# Side-chain swaps in a minibinder against an HscB domain protein

The target was the iron-sulfur cluster co-chaperone HscB C-terminal domain-containing protein from Chitinophaga.

Target sequence: MHFSKIRIVAMNYFELFDIPVSVEVQEGLLQQRYLGLPGTEENRAAYETLADPQKLLAYVLELKGVLRPGEKMQLPHMFMMEMMPLSERLFALEAAPEGEVRKFRQQMERMQARLWAEVQPIGELTPAKLEELKELHFKQKYLLRIMERLSTFASRDQVL

Starting binder sequence: MKKEKNLAELIEDQLEYFMNFLDNEEIDPEEAEKFRRKRIKLIKKIIKKIKNKKLLRRLKKTVKRLKKKAKSPFSKKFFKELEEFLDELL

In silico complex, binder last:
């Protein structure tokens, strides 16, 4: 991987905000650094990337060269087997009362939190830790897609 | 947007994930076959709830596209069986 393709044109976002590379960024410090910069579209996009935990994770993985843009999602077979009962229930939720959809969403949110807890402590971004985080990235991406569909069931046509 | 369109779109989302799982080179063949059998039954059950022929043709188009992209014998068999099922409904 040639870092020159990334660095020839611009600083990475961590360099832009003068903060350490991390998958866990302190929101207050990041915001403070952002407000000290010109309000350009580029700086706003960088801020929004580092402020969103899922985008931050993907950005770090790409920066470290373990995730390629557009890389095909790979989910462990054990994760997919665990999700099997949930995906079966997902199909039934299209016609379910809003309360059942909300309960399922809460279950998905608890699963997202559990997945983050399983990678703690983060520590140094060793090759082994980066592979663990890459797996987390794909699992979270899968769950976020499910949650996007649930929003369509519960809140369809309510967006202004 | 109707209930059936929501089901079709959800099916389309899940089919790509199923293909990726079945195309995983490290997957145990016995687990792949179990996954394929269980998931084809589920998808057929849900497709039976779709009566709108336009949506079924849309699903068939998606299934044909994914069948072409499928790499493993498990995913190829999965989409072949699903295409045949959709042909019976159309």
């Amino acid at each position: 991987m040639h870092f020159s393709k990334i660095r020839i044109v611009a600083m990475n976002y961590f360099e832009l905000f003068d903060i350490p590379v991390s998958v866990e960024v302190q929101e207050g410090l990041l915001q403070q650094r952002y407000l000290g910069l010109p309000g350009t579209e580029e700086n706003r996009a960088a801020y929004e990337t580092l402020a969103d935990p899922q985008k931050l994770l993907a950005y770090v993985l790409e920066l470290k060269g373990v995730l390629r843009p557009g890389e095909k999602m790979q989910l462990p077979h054990m994760f997919m087997m665990e999700m099997m009962p949930l995906s079966e229930r997902l199909f039934a939720l299209e016609a379910a009362p809003e309360g059942e959809v909300r309960k399922f969403r809460q279950q998905m949110e608890r699963m997202q939190a559990r997945l983050w807890a399983e990678v703690q402590p983060i520590g140094e971004l060793t090759p082994a830790k980066l592979e663990e985080l890459k797996e987390l990235h794909f699992k979270q991406k899968y769950l976020l897609r499910i949650m996007e569909r649930l929003s369509t069931f519960a809140s369809r046509d309510q967006v202004l | 947007m109707k209930k059936e369109k929501n089901l079709a779109e959800l099916i389309e989302d899940q089919l790509e994930y199923f293909m990726n799982f079945l195309d995983n080179e490290e997957i145990d063949p016995e687990e792949a076959e179990k996954f394929r059998r269980k998931r084809i039954k589920l998808i057929k059950k849900i497709i039976k709830k779709i009566k709108n022929k336009k949506l079924l043709r849309r699903l068939k188009k998606t299934v044909k596209r994914l069948k072409k992209k499928a790499k493993s014998p498990f995913s190829k068999k999965f989409f072949k069986e699903l295409e045949e099922f959709l042909d019976e409904l159309l």

All structures and binding effects described here were predicted by computation, and none was measured.

Round 1. The swaps Y17R and F35D, made in the starting binder, were predicted to diminish binding greatly. Tyr17, on the binder's first helix, had rested against the target's Met73 and Tyr142, while Phe35, on its second helix, had covered the target's Met84. The variant could not be placed reliably on the target, so its new contacts were unknown. Putting charges where aromatic rings had met largely nonpolar side chains was a plausible cause, though either swap could have been responsible. The starting binder remained the working design.

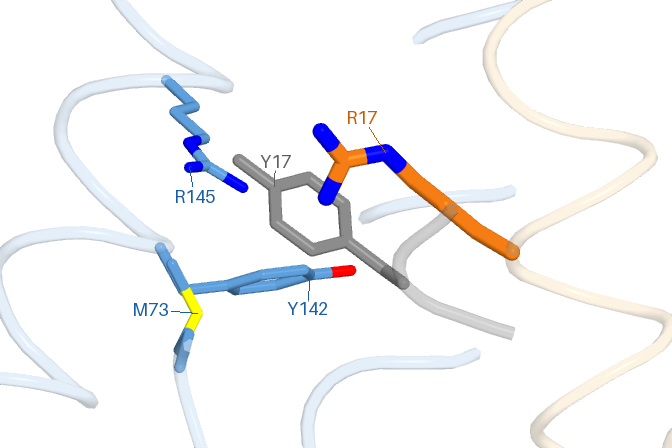
Y17R is shown near the target's Met73, Tyr142 and Arg145, with the old side chain in gray, the new one in orange and target residues in blue. Throughout, dashed lines are the polar contacts of just the one model drawn; a bond that most other predictions lack is treated as absent in the text.

Round 2. N6V and I46V together were predicted to be harmless, with no clear gain. On the first helix, Val6 touched the target's Phe153 as Asn6 had, and on the second, Val46 kept the contact that Ile46 had made with the target's Phe91. The binder's Leu10 also reached Phe153. A small nonpolar side chain apparently sufficed beside each ring, but neither swap was kept.

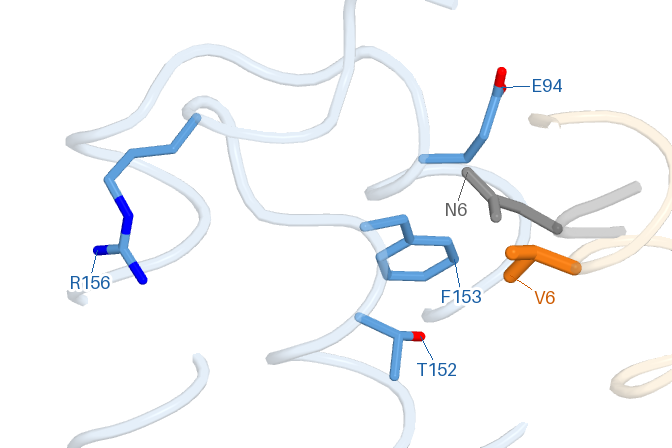
N6V is shown with the target's Glu94, Thr152, Phe153 and Arg156.

Round 3. Pairing M1D with L10V was predicted to be harmful. Met1, at the binder's tip, had made no lasting contact with the target, whereas Leu10 had sat against the target's Leu90 and Phe91. No dependable model of the new complex emerged. Shortening a side chain on a hydrophobic patch seemed the likelier cause, although the swaps were not tested separately. Both were dropped.

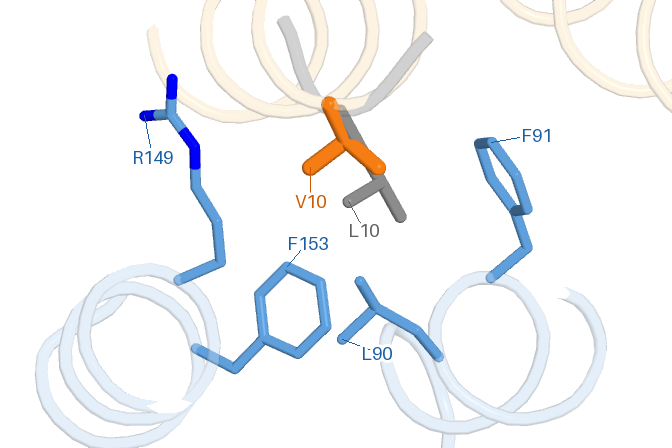
L10V is shown among the target's Leu90, Phe91, Arg149 and Phe153.

Round 4. The swaps K3R and N20Q were predicted to boost binding. At the start of the first helix, Lys3 had only leaned against the target's Glu94, and Arg3 added a salt bridge to it. Arginine's broad, positively charged end is well shaped to pair with a carboxylate. Farther along that helix, Asn20 had grazed the target's Met73, while the longer Gln20 settled against its Met80. The binder's Glu31 also gained contact with the target's Met81. Either swap could have supplied the benefit, and both entered the working design.

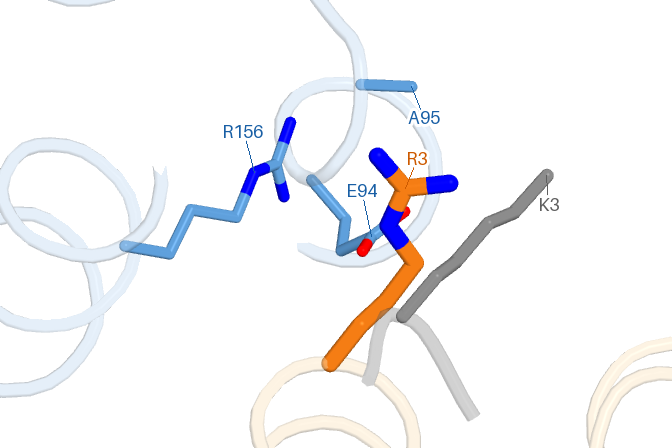
K3R is shown beside the target's Glu94, Ala95 and Arg156.

Round 5. Binding was predicted to diminish with L10V and D13E. Val10 still touched the target's Phe91 and now met its Arg149 and Phe153, but it no longer reached Leu90 as Leu10 had. One helical turn away, Glu13 reproduced the salt bridges from Asp13 to the target's Arg145 and Arg149. With that charge pairing intact, and with L10V also present in round 3, suspicion fell mainly on valine being too short. The working design was unchanged.

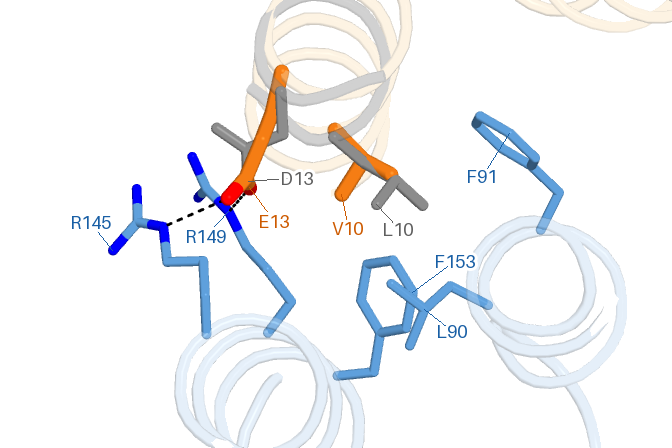
L10V and D13E are shown with the target's Leu90, Phe91, Arg145, Arg149 and Phe153.

Round 6. The combination of R3E and L7H was predicted to be very harmful. Arg3 and Leu7, neighbors on the first helix, had both lain against the target's Glu94, with Arg3 forming a salt bridge. The variant's position on the target was too uncertain to read contacts from. Glu3 would probably have repelled Glu94, and the more polar histidine may have been a poor substitute for leucine, but their shares of the loss could not be separated. Neither was retained.

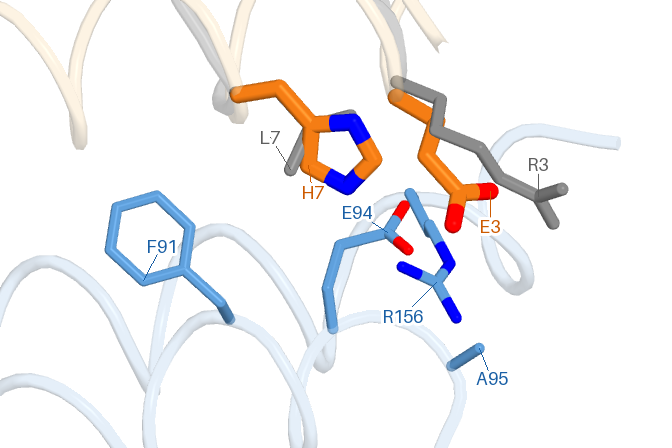
R3E and L7H are shown with the variant laid onto the earlier design's pose, near the target's Phe91, Glu94, Ala95 and Arg156.

Round 7. A single swap on the second helix, R39K, was predicted to be helpful. In the working design, Arg39 had lain against the target's Glu88 and formed a salt bridge with it. Lys39 instead nestled against the target's Met84, hydrogen bonding to that residue's backbone and to Ser87. Elsewhere, the binder's Leu10 gained contact with the target's Arg149 and its Ile43 with Phe91, while its Gln14 lost a hydrogen bond to Ser87. The slimmer lysine may have let the helices seat more closely. It joined the working design.

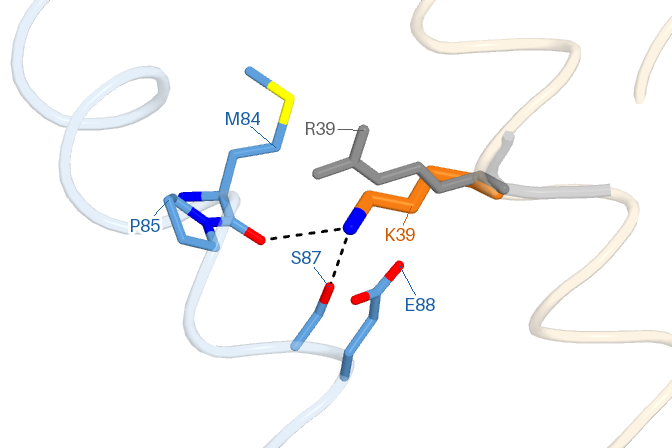
R39K is shown with the target's Met84, Pro85, Ser87 and Glu88.

Round 8. I11W with F18N was predicted to diminish binding sharply. On the first helix, Ile11 had pressed against the target's Phe91 and Phe18 against its Ser87. The modelling gave no trustworthy arrangement for this variant. Tryptophan may have been too bulky beside Phe91, or the small, polar asparagine may have left a gap where a ring had been. Both swaps were discarded.

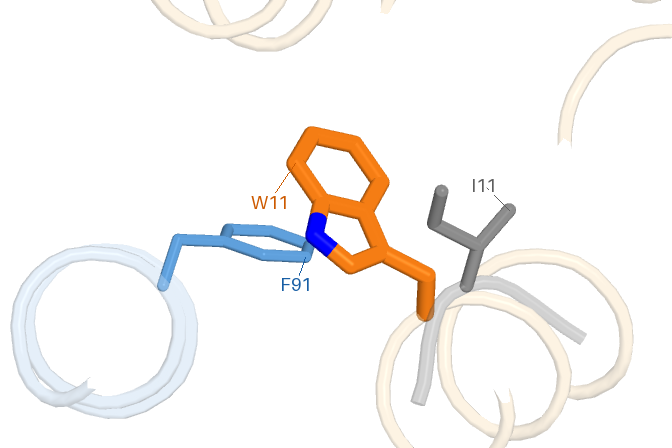
I11W is shown next to the target's Phe91.

Round 9. Two swaps on the second helix, K34Y and K38R, were predicted to boost binding. Neither Lys34 nor Tyr34 made a persistent contact with the target. Lys38 had only brushed the target's Glu88, whereas Arg38, with its longer reach, formed a salt bridge to it. The binder's Leu10 also gained contact with the target's Phe153, and its Gln14 hydrogen bonded to the side chain and backbone of Ser87, while Lys39 gave up its hydrogen bonds to Met84 and Ser87. The new salt bridge was the most visible explanation, though an indirect effect of Tyr34 remained possible. Both swaps were carried forward.

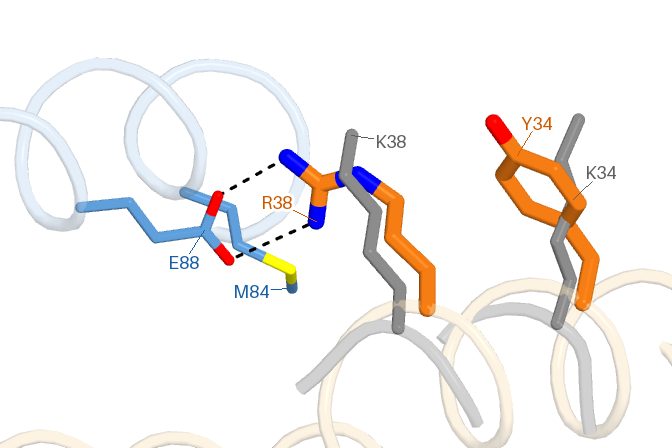
K38R and K34Y are shown with the target's Met84 and Glu88.

Round 10. For L10W combined with R38K, the prediction was a large loss of binding. Leu10 had fitted among the target's Leu90, Phe91, Arg149 and Phe153. Trp10 kept only Arg149 from that group and touched Ser87 instead, while Lys38 lost the salt bridge to the target's Glu88. The binder's Asn6 also came away from the target's Glu94 and Phe153, suggesting that the large ring had displaced the first helix. Either swap could have done damage, and the working design stayed as it was.

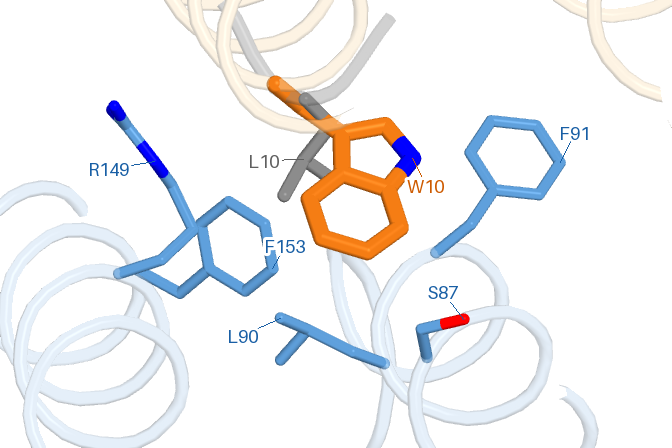
L10W is shown among the target's Ser87, Leu90, Phe91, Arg149 and Phe153.

Round 11. L7F alone was predicted to be harmless, leaving binding about level. Phe7 maintained the contact that Leu7 had made with the target's Glu94 and extended to its Phe91, and the binder's Gln14 newly touched the target's Glu88. This position evidently had room for a ring, but the extra contacts brought no clear benefit. Leu7 was retained.

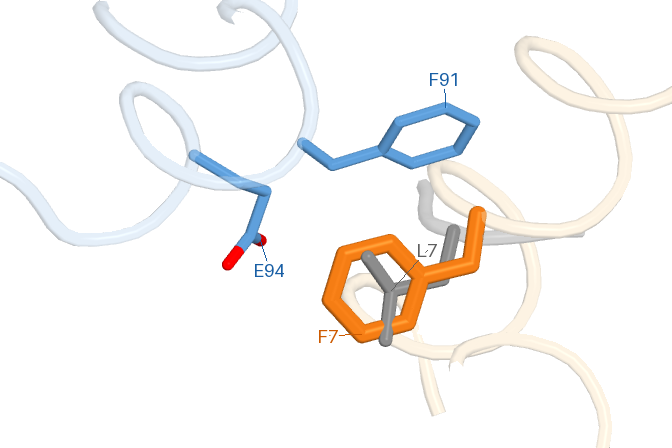
L7F is shown beside the target's Phe91 and Glu94.

Round 12. L10F and F35W were predicted to be strongly harmful together. Phe10 held on to the target's Leu90 and Arg149 but lost Phe91 and Phe153. Trp35 touched only the target's Met84, where Phe35 had spanned Met81 and Met84. The binder's Arg3 and Asn6 also lost contacts with the target's Glu94, and gains along the second helix, including a hydrogen bond from Lys39 to the target's Ser87, did not compensate. The larger side chains seemed to fit less closely, and neither was adopted.

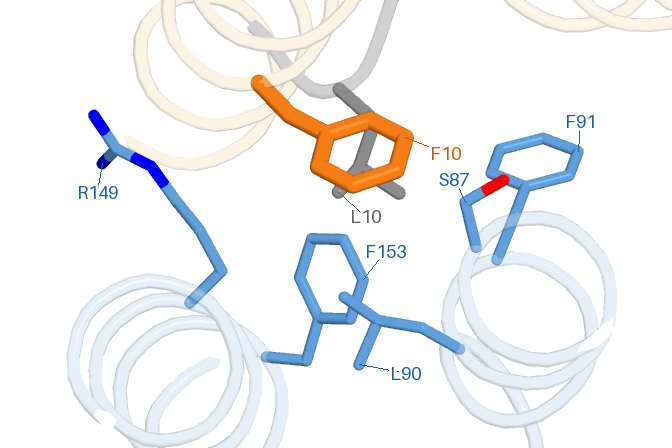
L10F is shown with the target's Ser87, Leu90, Phe91, Arg149 and Phe153.

Round 13. When L10F was paired with E31Q, binding was predicted to diminish steeply. Phe10 touched the target's Leu90 and Phe91 but missed Arg149 and Phe153. On the second helix, Glu31 had hydrogen bonded to the target's His77 and rested against Met81, and the neutral Gln31 kept only Met81. The binder's Asn6 again left the target's Glu94, its Ile11 left Phe91, and its Lys69 came near the target's like-charged Lys72. Crowding at position 10 and the loss of the His77 contact could both have contributed. The pair was set aside.

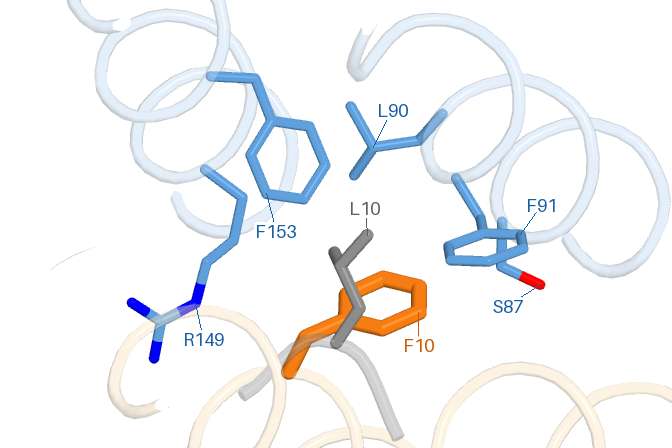
L10F is shown near the target's Leu90, Phe91, Arg149 and Phe153.

Round 14. I46L by itself was predicted to be highly harmful. Leu46 touched the target's Phe91 just as Ile46 had, so the local contact did not explain the result. Farther off, the binder's Asn6 lost its hold on the target's Glu94, and its Tyr17 lost contact with Leu75. Isoleucine and the valine tolerated in round 2 both branch next to the backbone, whereas leucine branches one carbon farther out. That difference in shape may have shifted how the helices sat. Ile46 stayed.

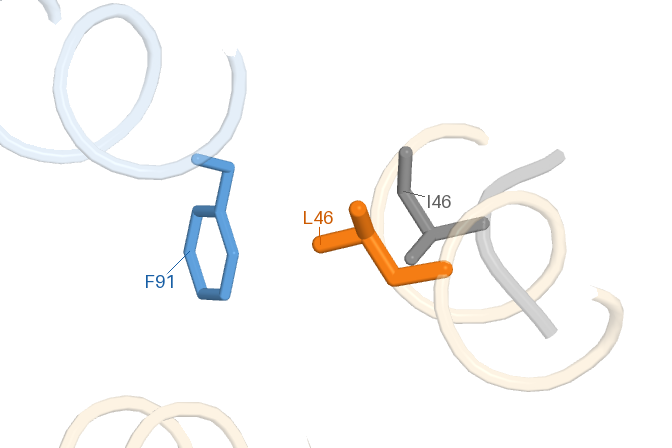
I46L is shown against the target's Phe91.

Round 15. The swaps L10F and Y17D were predicted to diminish binding. Phe10 kept the target's Leu90, Phe91 and Phe153 but lost Arg149. Tyr17 had lain against the target's Leu75, Met80 and Tyr142 and hydrogen bonded to the Met80 backbone, and Asp17 exchanged all this for a salt bridge to the target's Arg145. As in round 13, the binder's Asn6 and Ile11 parted from Glu94 and Phe91, respectively. The new charge pair apparently could not offset the lost packing, though neither swap could be blamed alone. Both were rejected.

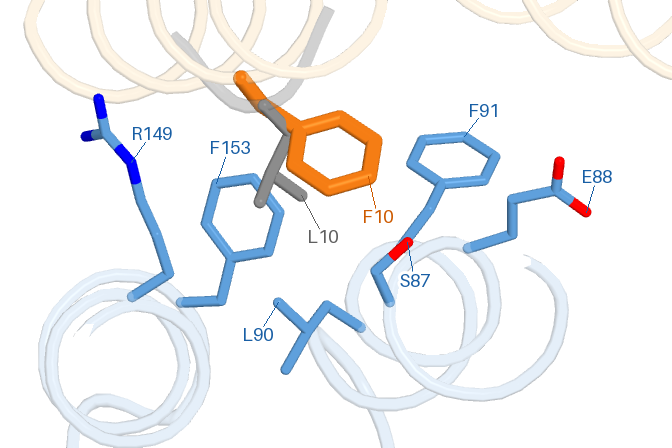
L10F is shown with the target's Ser87, Glu88, Leu90, Phe91, Arg149 and Phe153.

The best design overall was the working design from round 9, carrying K3R, N20Q, K34Y, K38R and R39K. It was predicted to bind far better than the starting binder, and its interface was modelled with confidence.

Final binder sequence: MKREKNLAELIEDQLEYFMQFLDNEEIDPEEAEYFRRRKIKLIKKIIKKIKNKKLLRRLKKTVKRLKKKAKSPFSKKFFKELEEFLDELL

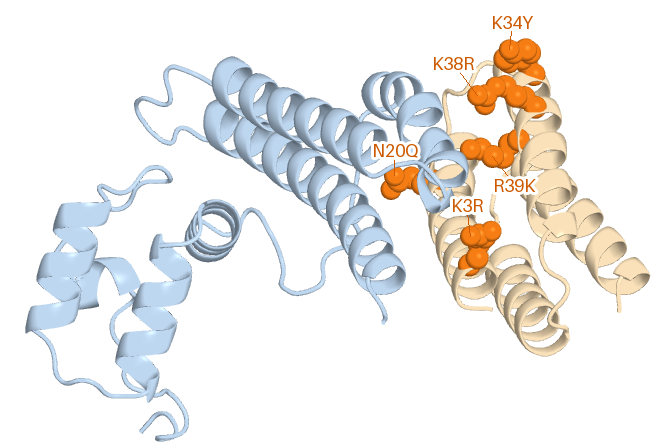
The whole final complex is shown with the target in pale blue, the binder in pale orange and the side chains that differ from the start as orange spheres.

The predictions favored closely fitted nonpolar side chains around the target's Phe91, supplied by the binder's Leu10, Ile11, Leu42, Ile43 and Ile46. Leucine looked best at position 10, since every variant with valine, phenylalanine or tryptophan there fared worse, although each also carried another swap. Position 46 appeared to need isoleucine or valine, while position 7 accepted leucine or phenylalanine. Over the target's methionine-rich stretch of Met80, Met81 and Met84, the final model placed the binder's aromatic Tyr17, Phe18, Phe21 and Phe35.

Around these patches, the predictions favored complementary polar groups. The binder's Arg3 paired with the target's Glu94, Arg38 and Lys39 with Glu88, and Glu9 and Asp13 with Arg149. Hydrogen bonds ran from the binder's Asn6 to the target's Glu94, Gln14 to Ser87, Gln20 to the Met73 backbone, and Asn24 and Glu31 to His77. Leucine at position 46 was the clearest thing to avoid. On the less direct evidence of paired swaps, the predictions also argued against extra bulk at positions 10, 11 and 35, charged or small polar replacements for the rings at 17, 18 and 35, and an acidic side chain facing the target's Glu94.